# Reading an antibody interface with cytochrome c

The target is a cytochrome c from an Acidobacteriota bacterium: MRLHYKRLLAASLSIIAFSLTACDSSSSASRHPLTIEEQHGREVFQASCAICHNAYKEEPLQGPPLVGMFRKQALPSGMPATDPHVRETIMTGRRNMPPFNAVLDEKQLNDLMAFLHTL

The starting binder is an antibody Fv: VH: EVQLQQSGAELVRPGSSVKISCKGSGYNFTLGSMNWVKQRPGQGLEWIGQIFPYWGITNYNGKFKGKATLTADKSSSTAYMQLSSLTSEDSAVYFCASMFLTYTYDEPFWGQGTSVTVSS VL: DIVLTQSPASLTVSLGQRATISCRASESLFYEGFSALHWYQQKPGQPPKLLIYRASRLQSGIPARFSGSGSRTDFTLTINPVEADDVATYYCQQDLYAPLTFGGGTKLEIK

This is the structural model for those sequences.
Amino acid sequence: MRLHYKRLLAASLSIIAFSLTACDSSSSASRHPLTIEEQHGREVFQASCAICHNAYKEEPLQGPPLVGMFRKQALPSGMPATDPHVRETIMTGRRNMPPFNAVLDEKQLNDLMAFLHTL
Amino acid sequence: EVQLQQSGAELVRPGSSVKISCKGSGYNFTLGSMNWVKQRPGQGLEWIGQIFPYWGITNYNGKFKGKATLTADKSSSTAYMQLSSLTSEDSAVYFCASMFLTYTYDEPFWGQGTSVTVSS
Amino acid sequence: DIVLTQSPASLTVSLGQRATISCRASESLFYEGFSALHWYQQKPGQPPKLLIYRASRLQSGIPARFSGSGSRTDFTLTINPVEADDVATYYCQQDLYAPLTFGGGTKLEIK
Repeated sequence: MRLHYKRLLAASLSIIAFSLTACDSSSSASRHPLTIEEQHGREVFQASCAICHNAYKEEPLQGPPLVGMFRKQALPSGMPATDPHVRETIMTGRRNMPPFNAVLDEKQLNDLMAFLHTL
Repeated sequence: EVQLQQSGAELVRPGSSVKISCKGSGYNFTLGSMNWVKQRPGQGLEWIGQIFPYWGITNYNGKFKGKATLTADKSSSTAYMQLSSLTSEDSAVYFCASMFLTYTYDEPFWGQGTSVTVSS
Repeated sequence: DIVLTQSPASLTVSLGQRATISCRASESLFYEGFSALHWYQQKPGQPPKLLIYRASRLQSGIPARFSGSGSRTDFTLTINPVEADDVATYYCQQDLYAPLTFGGGTKLEIK
């Protein structure tokens, strides 16, 4: 029996814009305070996605990093980085990414998408 | 060393239910997926479904919805499959298989199989 | 559902010859730079044993006489040279989309 487990190192958050009470409060440099929907989306992400995806680092975990995902022309899978495709991927899953259609309701998915657009 | 140990053979009557187990060791059971596969004598392999223990998410082959129920106990690293309303068509060997997908490498591990015989 | 069609259903070859088994997927299996198509060997009374993953990658511990080729929808498992230990049933399997599916199998025999 061969054992080939490669767990990528745990991500650490090093993001200026997000963990900013220490970094950003005096500068007013942030141009993207999160809306209420985006804040709820971040909570959904932390609960369900962060164990496998780095939001603010380029280091992969069990899944690819999502830094700037909608500013790229293609997702790590090579598919177009569009709302319908990303929604479908989240809801139906791919390989070792589970389908979230039974876990996320429509509002949670919409708010998650709003958060992902801030990355 | 990764090991998947399945529960022993079952001889059951039509109309009853059976629950078989698959205990994983030597890997991170919680972040993996556990898959179940059916093989009737002399027949091919059919995927029944999978469970992702961290979230408790299940995903079923539509052919087995209502027939199979997948659960997992993270604290004991054990996955379960319950088959309900048994008929002779459910007589088969059932395998569990863990897919440990790293970003760069896939290596599945298979249990030894559990024989279920449905007889009147 | 992605259908995997294997051919032939059975194959008889002489020791030392080449055996070729094909698998065709009803949709492209290409994802993130590889095809999510895998080849298994199964002997009676045993679980399936992985031979080839991602269409062409030889699993550790598997003899180099096994090889895989193909991409997207058309895949081939080649055994060259065939040895007596290769008597088994061979399956292709995709894990890109649920439901995960297997080909119908190819029984290899030695004449």

Numbering runs sequentially along each chain, without an antibody numbering scheme. Binder residues are marked VH or VL. All structures and binding changes here are computational predictions, not experimental observations.

The site is mostly loops, with target A47 and S48 in a helix. In the starting model, VH F52, W55 and I57 of CDR-H2 cover a largely nonpolar patch around target I51, C52 and P98 to F100. VH L31 and Y103 reach the target loop from P60 to P64, while VL faces target P76, S77, R94 and R95.

Each mutant is built on, and compared with, the best design so far, called the incumbent.

## CDR-H1, CDR-H2 and the VL loops

With VH Y27M + VL E32V + VL D95Y installed, the binder is predicted to be far inferior. In the starting design, VL E32 rests against target P76 and S77, VL D95 forms a salt bridge with target R95, and VH Y27 has no steady contact. The mutations remove both carboxylates from a face that meets arginines. That could matter, but the mutant has no reliable pose from which to read a cause.

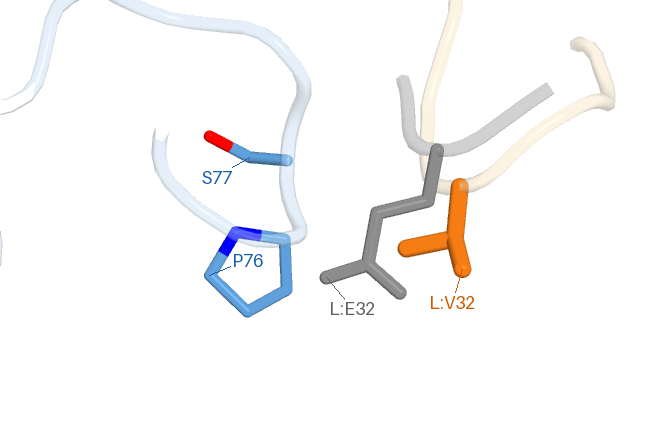
VL E32V is overlaid on the earlier pose near target P76 and S77, with the old side chain gray, the new one orange and target residues blue. In every panel, a dashed line is a polar contact in that particular model; the description keeps to bonds found in a majority of the models.

With VH N28L + I57L + F100V, the binder is expected to grip the target much worse. Of these, only VH I57 has steady contacts beforehand, against target P98, P99, F100 and V103. Leucine is similarly nonpolar but branches farther from the backbone, so it may fit differently. The model cannot place this mutant with confidence, and the other mutations could equally disturb their loops.

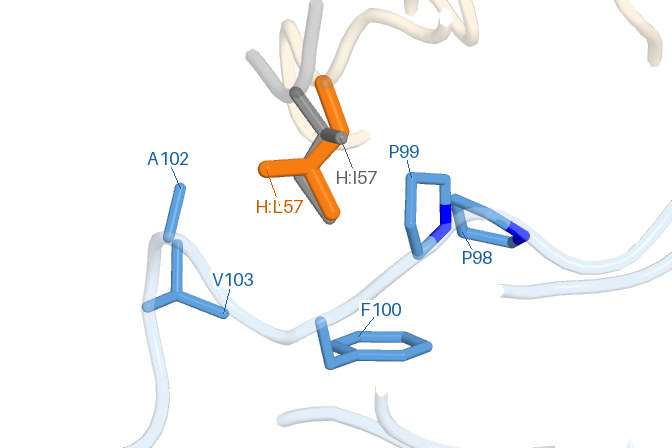
VH I57L is shown with target P98, P99, F100 and V103.

The VH Y27A + F52L pair sharply reduces predicted affinity. VH F52 lies against target N96, M97 and P98, and leucine lacks its flat ring. VH Y27 makes no steady target contact but may support CDR-H1. With no dependable pose, both explanations stay open, and the starting design remains the incumbent.

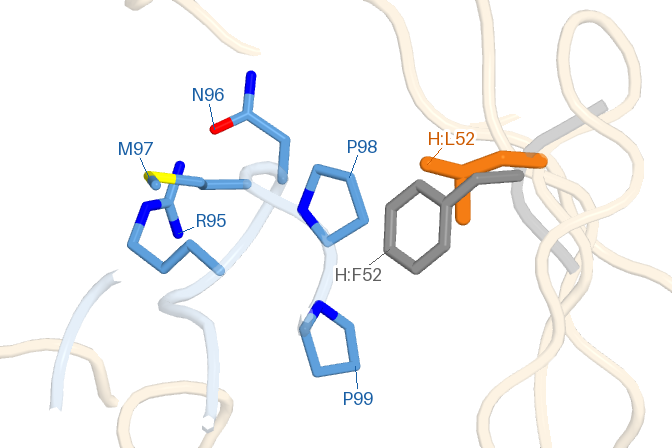
VH F52L is overlaid on the earlier pose beside target N96, M97 and P98.

Put simply, VL D95L + L100F makes the modelled binder stick more tightly. In CDR-L3, VL L95 gives up the salt bridge and only grazes target R95, while VL F100 reaches that arginine, which the old leucine did not steadily do. An aromatic ring can lie favorably against arginine, so the new packing may offset the lost charge pair. Both mutations pass into the new incumbent.

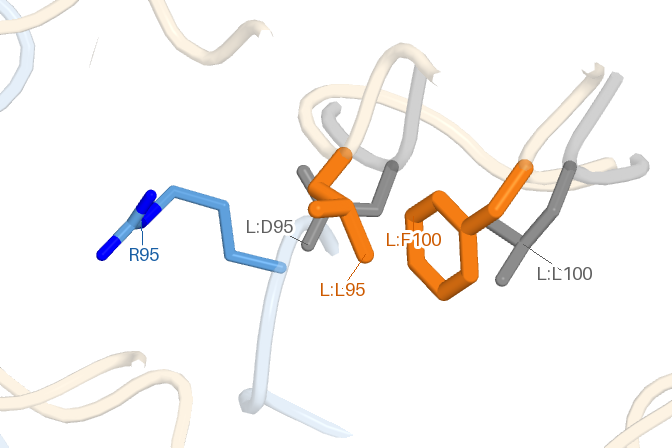
VL D95L and L100F are shown with target R95.

With VH F52Y + T102H installed, the binder is computed to be inferior. VH Y52 keeps target P98 but loses N96 and M97, perhaps because the added hydroxyl displaces the ring. VH T102 sits against target Q62, whereas histidine only brushes L61, Q62 and N96. VL E32 gains a backbone hydrogen bond with target S77, but VL F100 loses its packing on target R95.

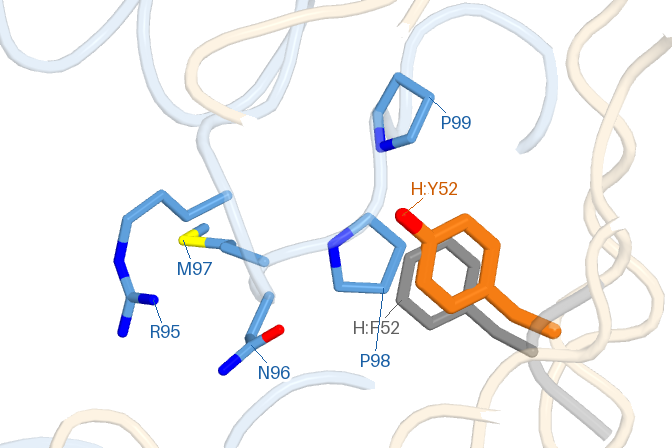
VH F52Y is shown with target N96, M97 and P98.

With VH W55F + VL E32Q, the binder is predicted to grip better. VH F55 still covers target I51, C52, P98 and F100, although it lacks the ring NH with which tryptophan can bond to the target S48 backbone. VL Q32 stays against target P76 and adds a backbone-to-backbone hydrogen bond there, and VL L95 gains a backbone hydrogen bond to target R95. A better-seated VL may explain the gain. This mutant becomes the incumbent.

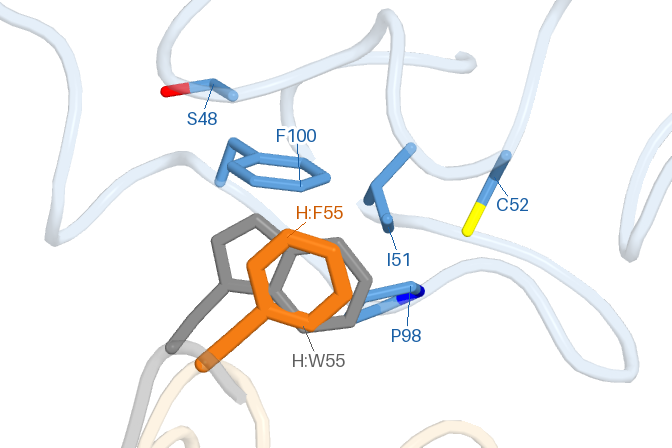
VH W55F is shown with target S48, I51, C52, P98 and F100.

## CDR-H3 and the target loop around Q62

The VH Y103M + VL F30Y + VL Y97H combination greatly reduces computed affinity. VH Y103 lies along target P60, Q62, G63 and P64, with a backbone-to-backbone hydrogen bond to Q62. Methionine keeps only P64, suggesting that a broad ring suits this loop better. VL Y30 loses a faint contact with target S77, and VL H97 trades packing on target R94 for a hydrogen bond. VL L95 and L96 also lose contacts with target R95.

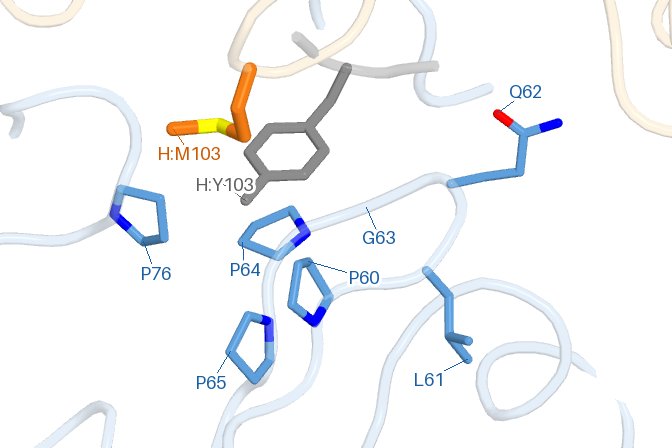
VH Y103M is shown with target P60, Q62, G63 and P64.

VH Y54I + Y103H makes the binder stick less tightly in the model. VH H103 preserves the tyrosine's contacts and adds a hydrogen bond to the target Q62 backbone. The visible losses are in CDR-H2, where VH I54 only skims target I51, which tyrosine packed against. Neighboring VH F55 gains target S48 but loses I51 and P98, so poorer coverage of the nonpolar patch is a plausible cause.

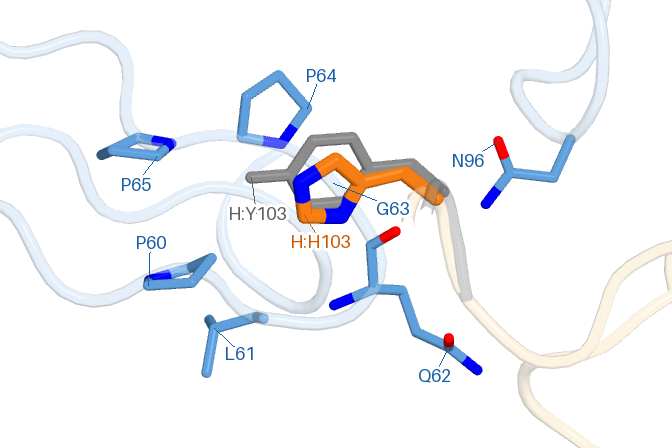
VH Y103H is shown with the target loop from P60 to P65.

With VH L31T + T102Y installed, the predicted binder is much inferior. VH T31 touches target I51 and Q62 as leucine did, though with less nonpolar surface. VH Y102 exchanges threonine's packing on target Q62 for glancing contacts with Q62 and N96, as though a ring cannot settle here. VH F55 gains target S48, and VL L95 loses its bond to target R95. These modest changes do not fully explain so large a drop.

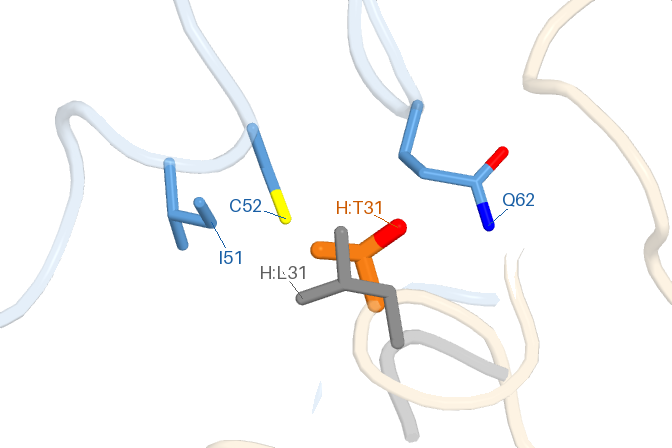
VH L31T is shown with target I51, C52 and Q62.

With VH F52Q + L101D + Y103L, the binder is expected to grip far worse. The mutations remove the VH F52 ring from target M97 and P98 and the VH Y103 ring from the Q62 loop. They also put a charge at VH 101, where leucine just reaches target Q62. Losing both rings could be costly, but no trustworthy pose emerges to confirm it.

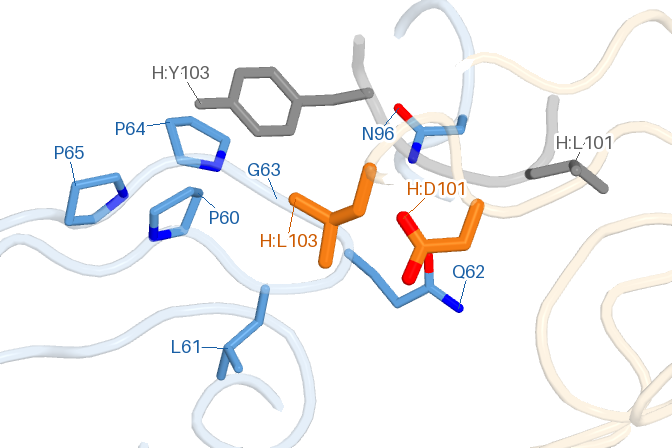
VH Y103L and L101D are overlaid on the earlier pose near target P60 to P65 and N96.

## Target I51, P76 and the arginine pair

The VH Y54E + VL Q32E pair reduces predicted affinity. VH E54 still touches target I51, but a carboxylate is a poor partner for a nonpolar side chain. VL E32 keeps its packing on target P76 and loses the backbone bond there, while VL L95 loses its bond to target R95. Both bonds arrived with the mutant that introduced VL Q32, which hints that glutamine helps, although VH Y54E confounds the comparison.

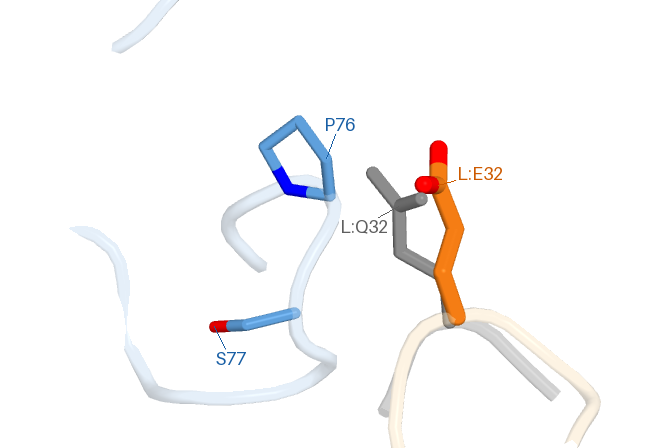
VL Q32E is shown with target P76 and S77.

Put simply, VH Y54L + VL L95A + VL Y97H makes the modelled binder stick much less tightly. VH L54 keeps target I51, but VL A95 loses the bond to target R95, and VL H97 only brushes target G93 and R94 where tyrosine packed on R94. VL F34 and L96 come away from target R95, and VH F55 shifts from target I51 to S48. VH Y103 gains a backbone bond to target R95, yet the smaller side chains appear to leave the arginines less well enclosed.

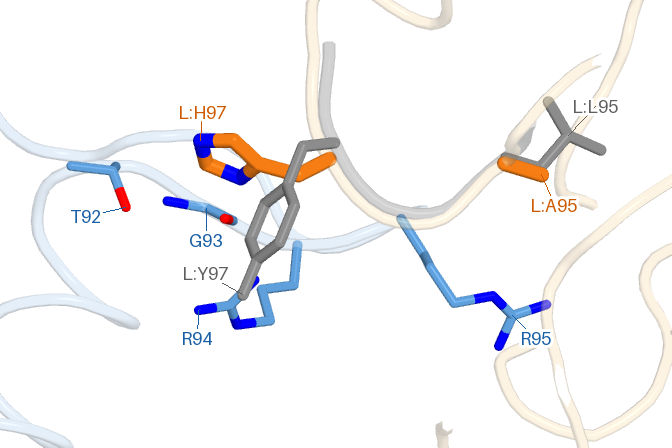
VL Y97H and L95A are shown with target G93, R94 and R95.

With VH F100E + T102N installed, the binder is predicted to be far inferior. In the incumbent, VH F100 lies against target R95 and N96. Glutamate keeps R95 and makes a backbone hydrogen bond to N96, but forms no salt bridge. VH N102 only grazes target Q62 and N96, and VL L95 and L96 lose contacts with target R95. An acid near an arginine does not necessarily pair with it.

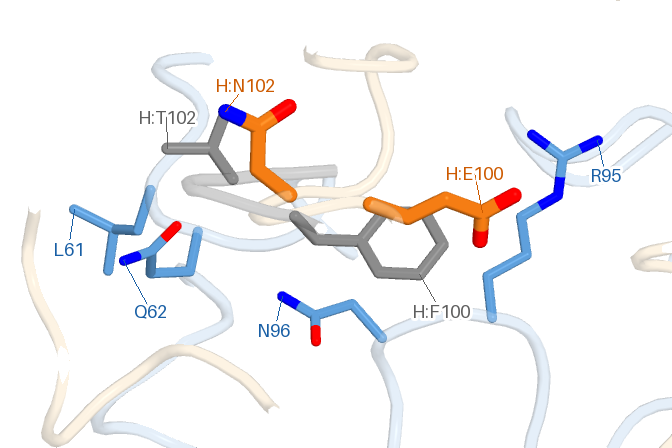
VH F100E and T102N are shown with target Q62, R95 and N96.

With VH D106K + VL Y31E, the computed grip is much worse. VH D106 forms a salt bridge with target R95, whereas lysine carries the arginine's own charge and makes no steady contact. VL E31 gains salt bridges to target R94 and R95 but loses the tyrosine's packing on P76 and R94. VH F55 gains target S48, while VH L31 loses target Q62 and the backbone bonds of VL Q32 and L95 disappear. The new charge pairs seem unable to repay these losses.

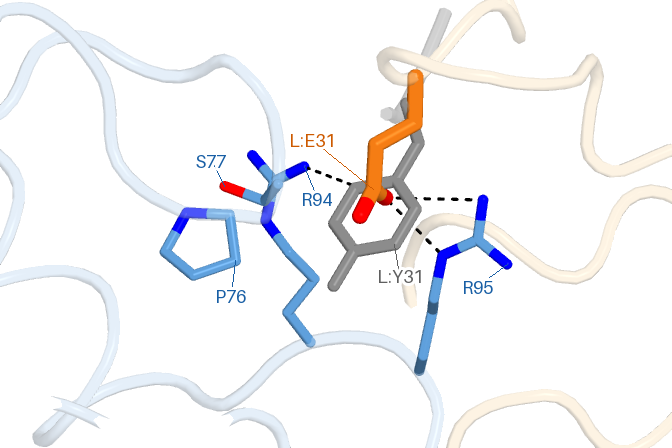
VL Y31E is shown with target P76, S77, R94 and R95.

## CDR-H2 and the patch around target P98

The VH I57L + D106H pair strongly reduces expected affinity. It alters the side chain resting on target P98, P99, F100 and V103 and removes an acidic partner of target R95. The model finds no convincing pose. Each position has already been changed in another mutant with a large predicted loss, but neither has been changed alone.

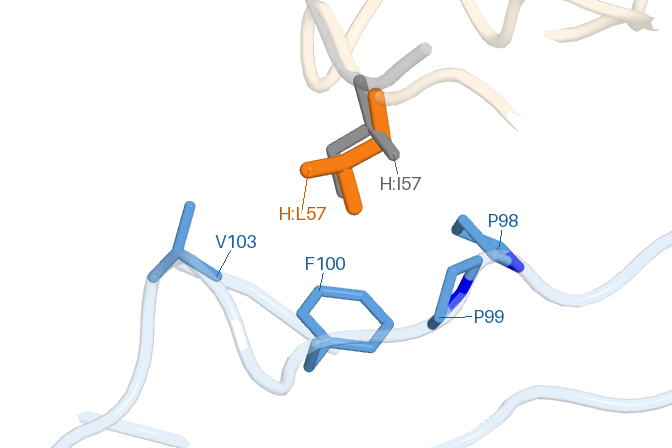
VH I57L is shown with target P98, P99, F100 and V103.

VH F52Y + F55G + Y103P is predicted to make the binder stick far less tightly. Glycine removes the ring covering target I51, C52, P98 and F100, and tyrosine adds a hydroxyl near target M97 and P98. Proline removes the ring along the Q62 loop and has no backbone NH to donate. The pose is uncertain, so these remain chemical expectations.

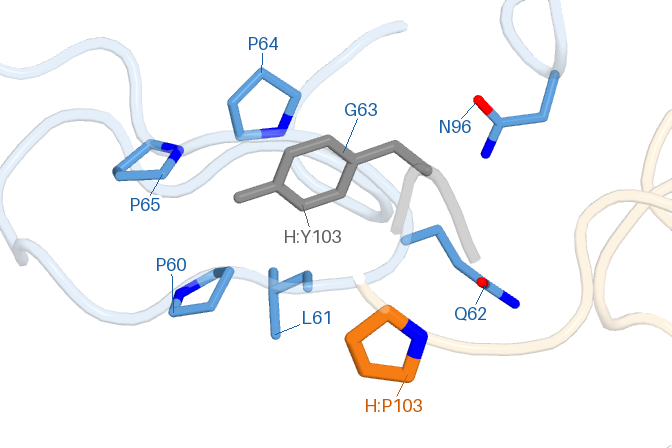
VH Y103P is overlaid on the earlier pose beside target P60 to P65.

With VH F55W + VH P108T + VL L95D installed, the binder is predicted to be superior. VH W55 keeps the nonpolar contacts and restores the hydrogen bond to the target S48 backbone. VL D95 replaces a backbone bond with a salt bridge to target R95. VH 108 has no steady target contact before or after, but removing proline may let CDR-H3 rearrange: VH L101 takes over target R95 and N96 from VH F100. VL A36 also reaches target R95, while VH L31 loses packing on target Q62. No single mutation can claim the gain, and all three are kept.

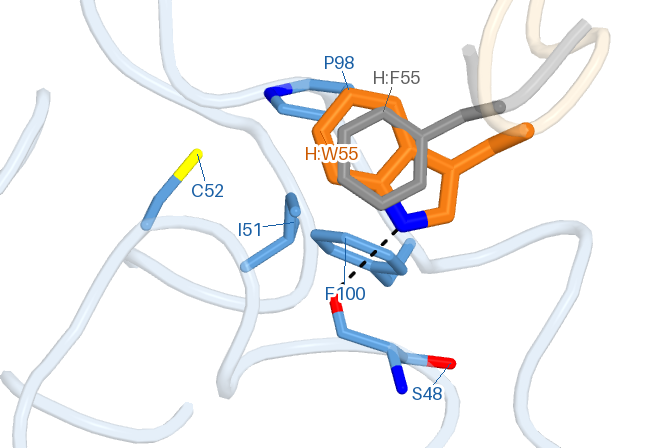
VH F55W is shown with target S48, I51, C52, P98 and F100.

## What the target wants

This last incumbent is the best design overall: VH: EVQLQQSGAELVRPGSSVKISCKGSGYNFTLGSMNWVKQRPGQGLEWIGQIFPYWGITNYNGKFKGKATLTADKSSSTAYMQLSSLTSEDSAVYFCASMFLTYTYDETFWGQGTSVTVSS VL: DIVLTQSPASLTVSLGQRATISCRASESLFYQGFSALHWYQQKPGQPPKLLIYRASRLQSGIPARFSGSGSRTDFTLTINPVEADDVATYYCQQDLYAPFTFGGGTKLEIK

Its interface is confidently modelled, and its predicted binding is far better than at the start. After the reversions at VH 55 and VL 95, it differs only by VH P108T, VL E32Q and VL L100F. Of these, only VL Q32 touches the target in the final model, now at S77, so part of the benefit may be indirect.

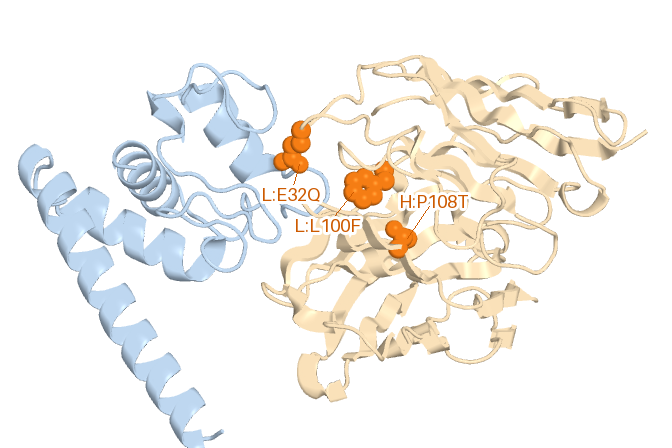
The final complex shows the target in pale blue, the binder in pale orange and side chains that differ from the start as orange spheres.

Because mutations always come in groups, the preference at any one position is an inference. Over target I51, C52 and P98 to V103, the predictions favor rings and nonpolar side chains: VH F52, Y54, I57 and tryptophan or phenylalanine at VH 55. Along the Q62 loop they favor VH L31, a compact VH T102 and a ring at VH 103, with tyrosine the best supported.

Around target R94 and R95, the predictions favor packing from VL Y31, F34 and Y97 together with the salt bridge from VH D106. VL 95 can be aspartate or leucine depending on its surroundings, and VL F100 accompanies every improvement. Beside target P76 and S77, neutral VL Q32 is preferred.

The predictions argue against stripping rings from the interface, enlarging VH 102, placing positive charge by target R95, and trading aromatic packing for an acid simply because an arginine is near.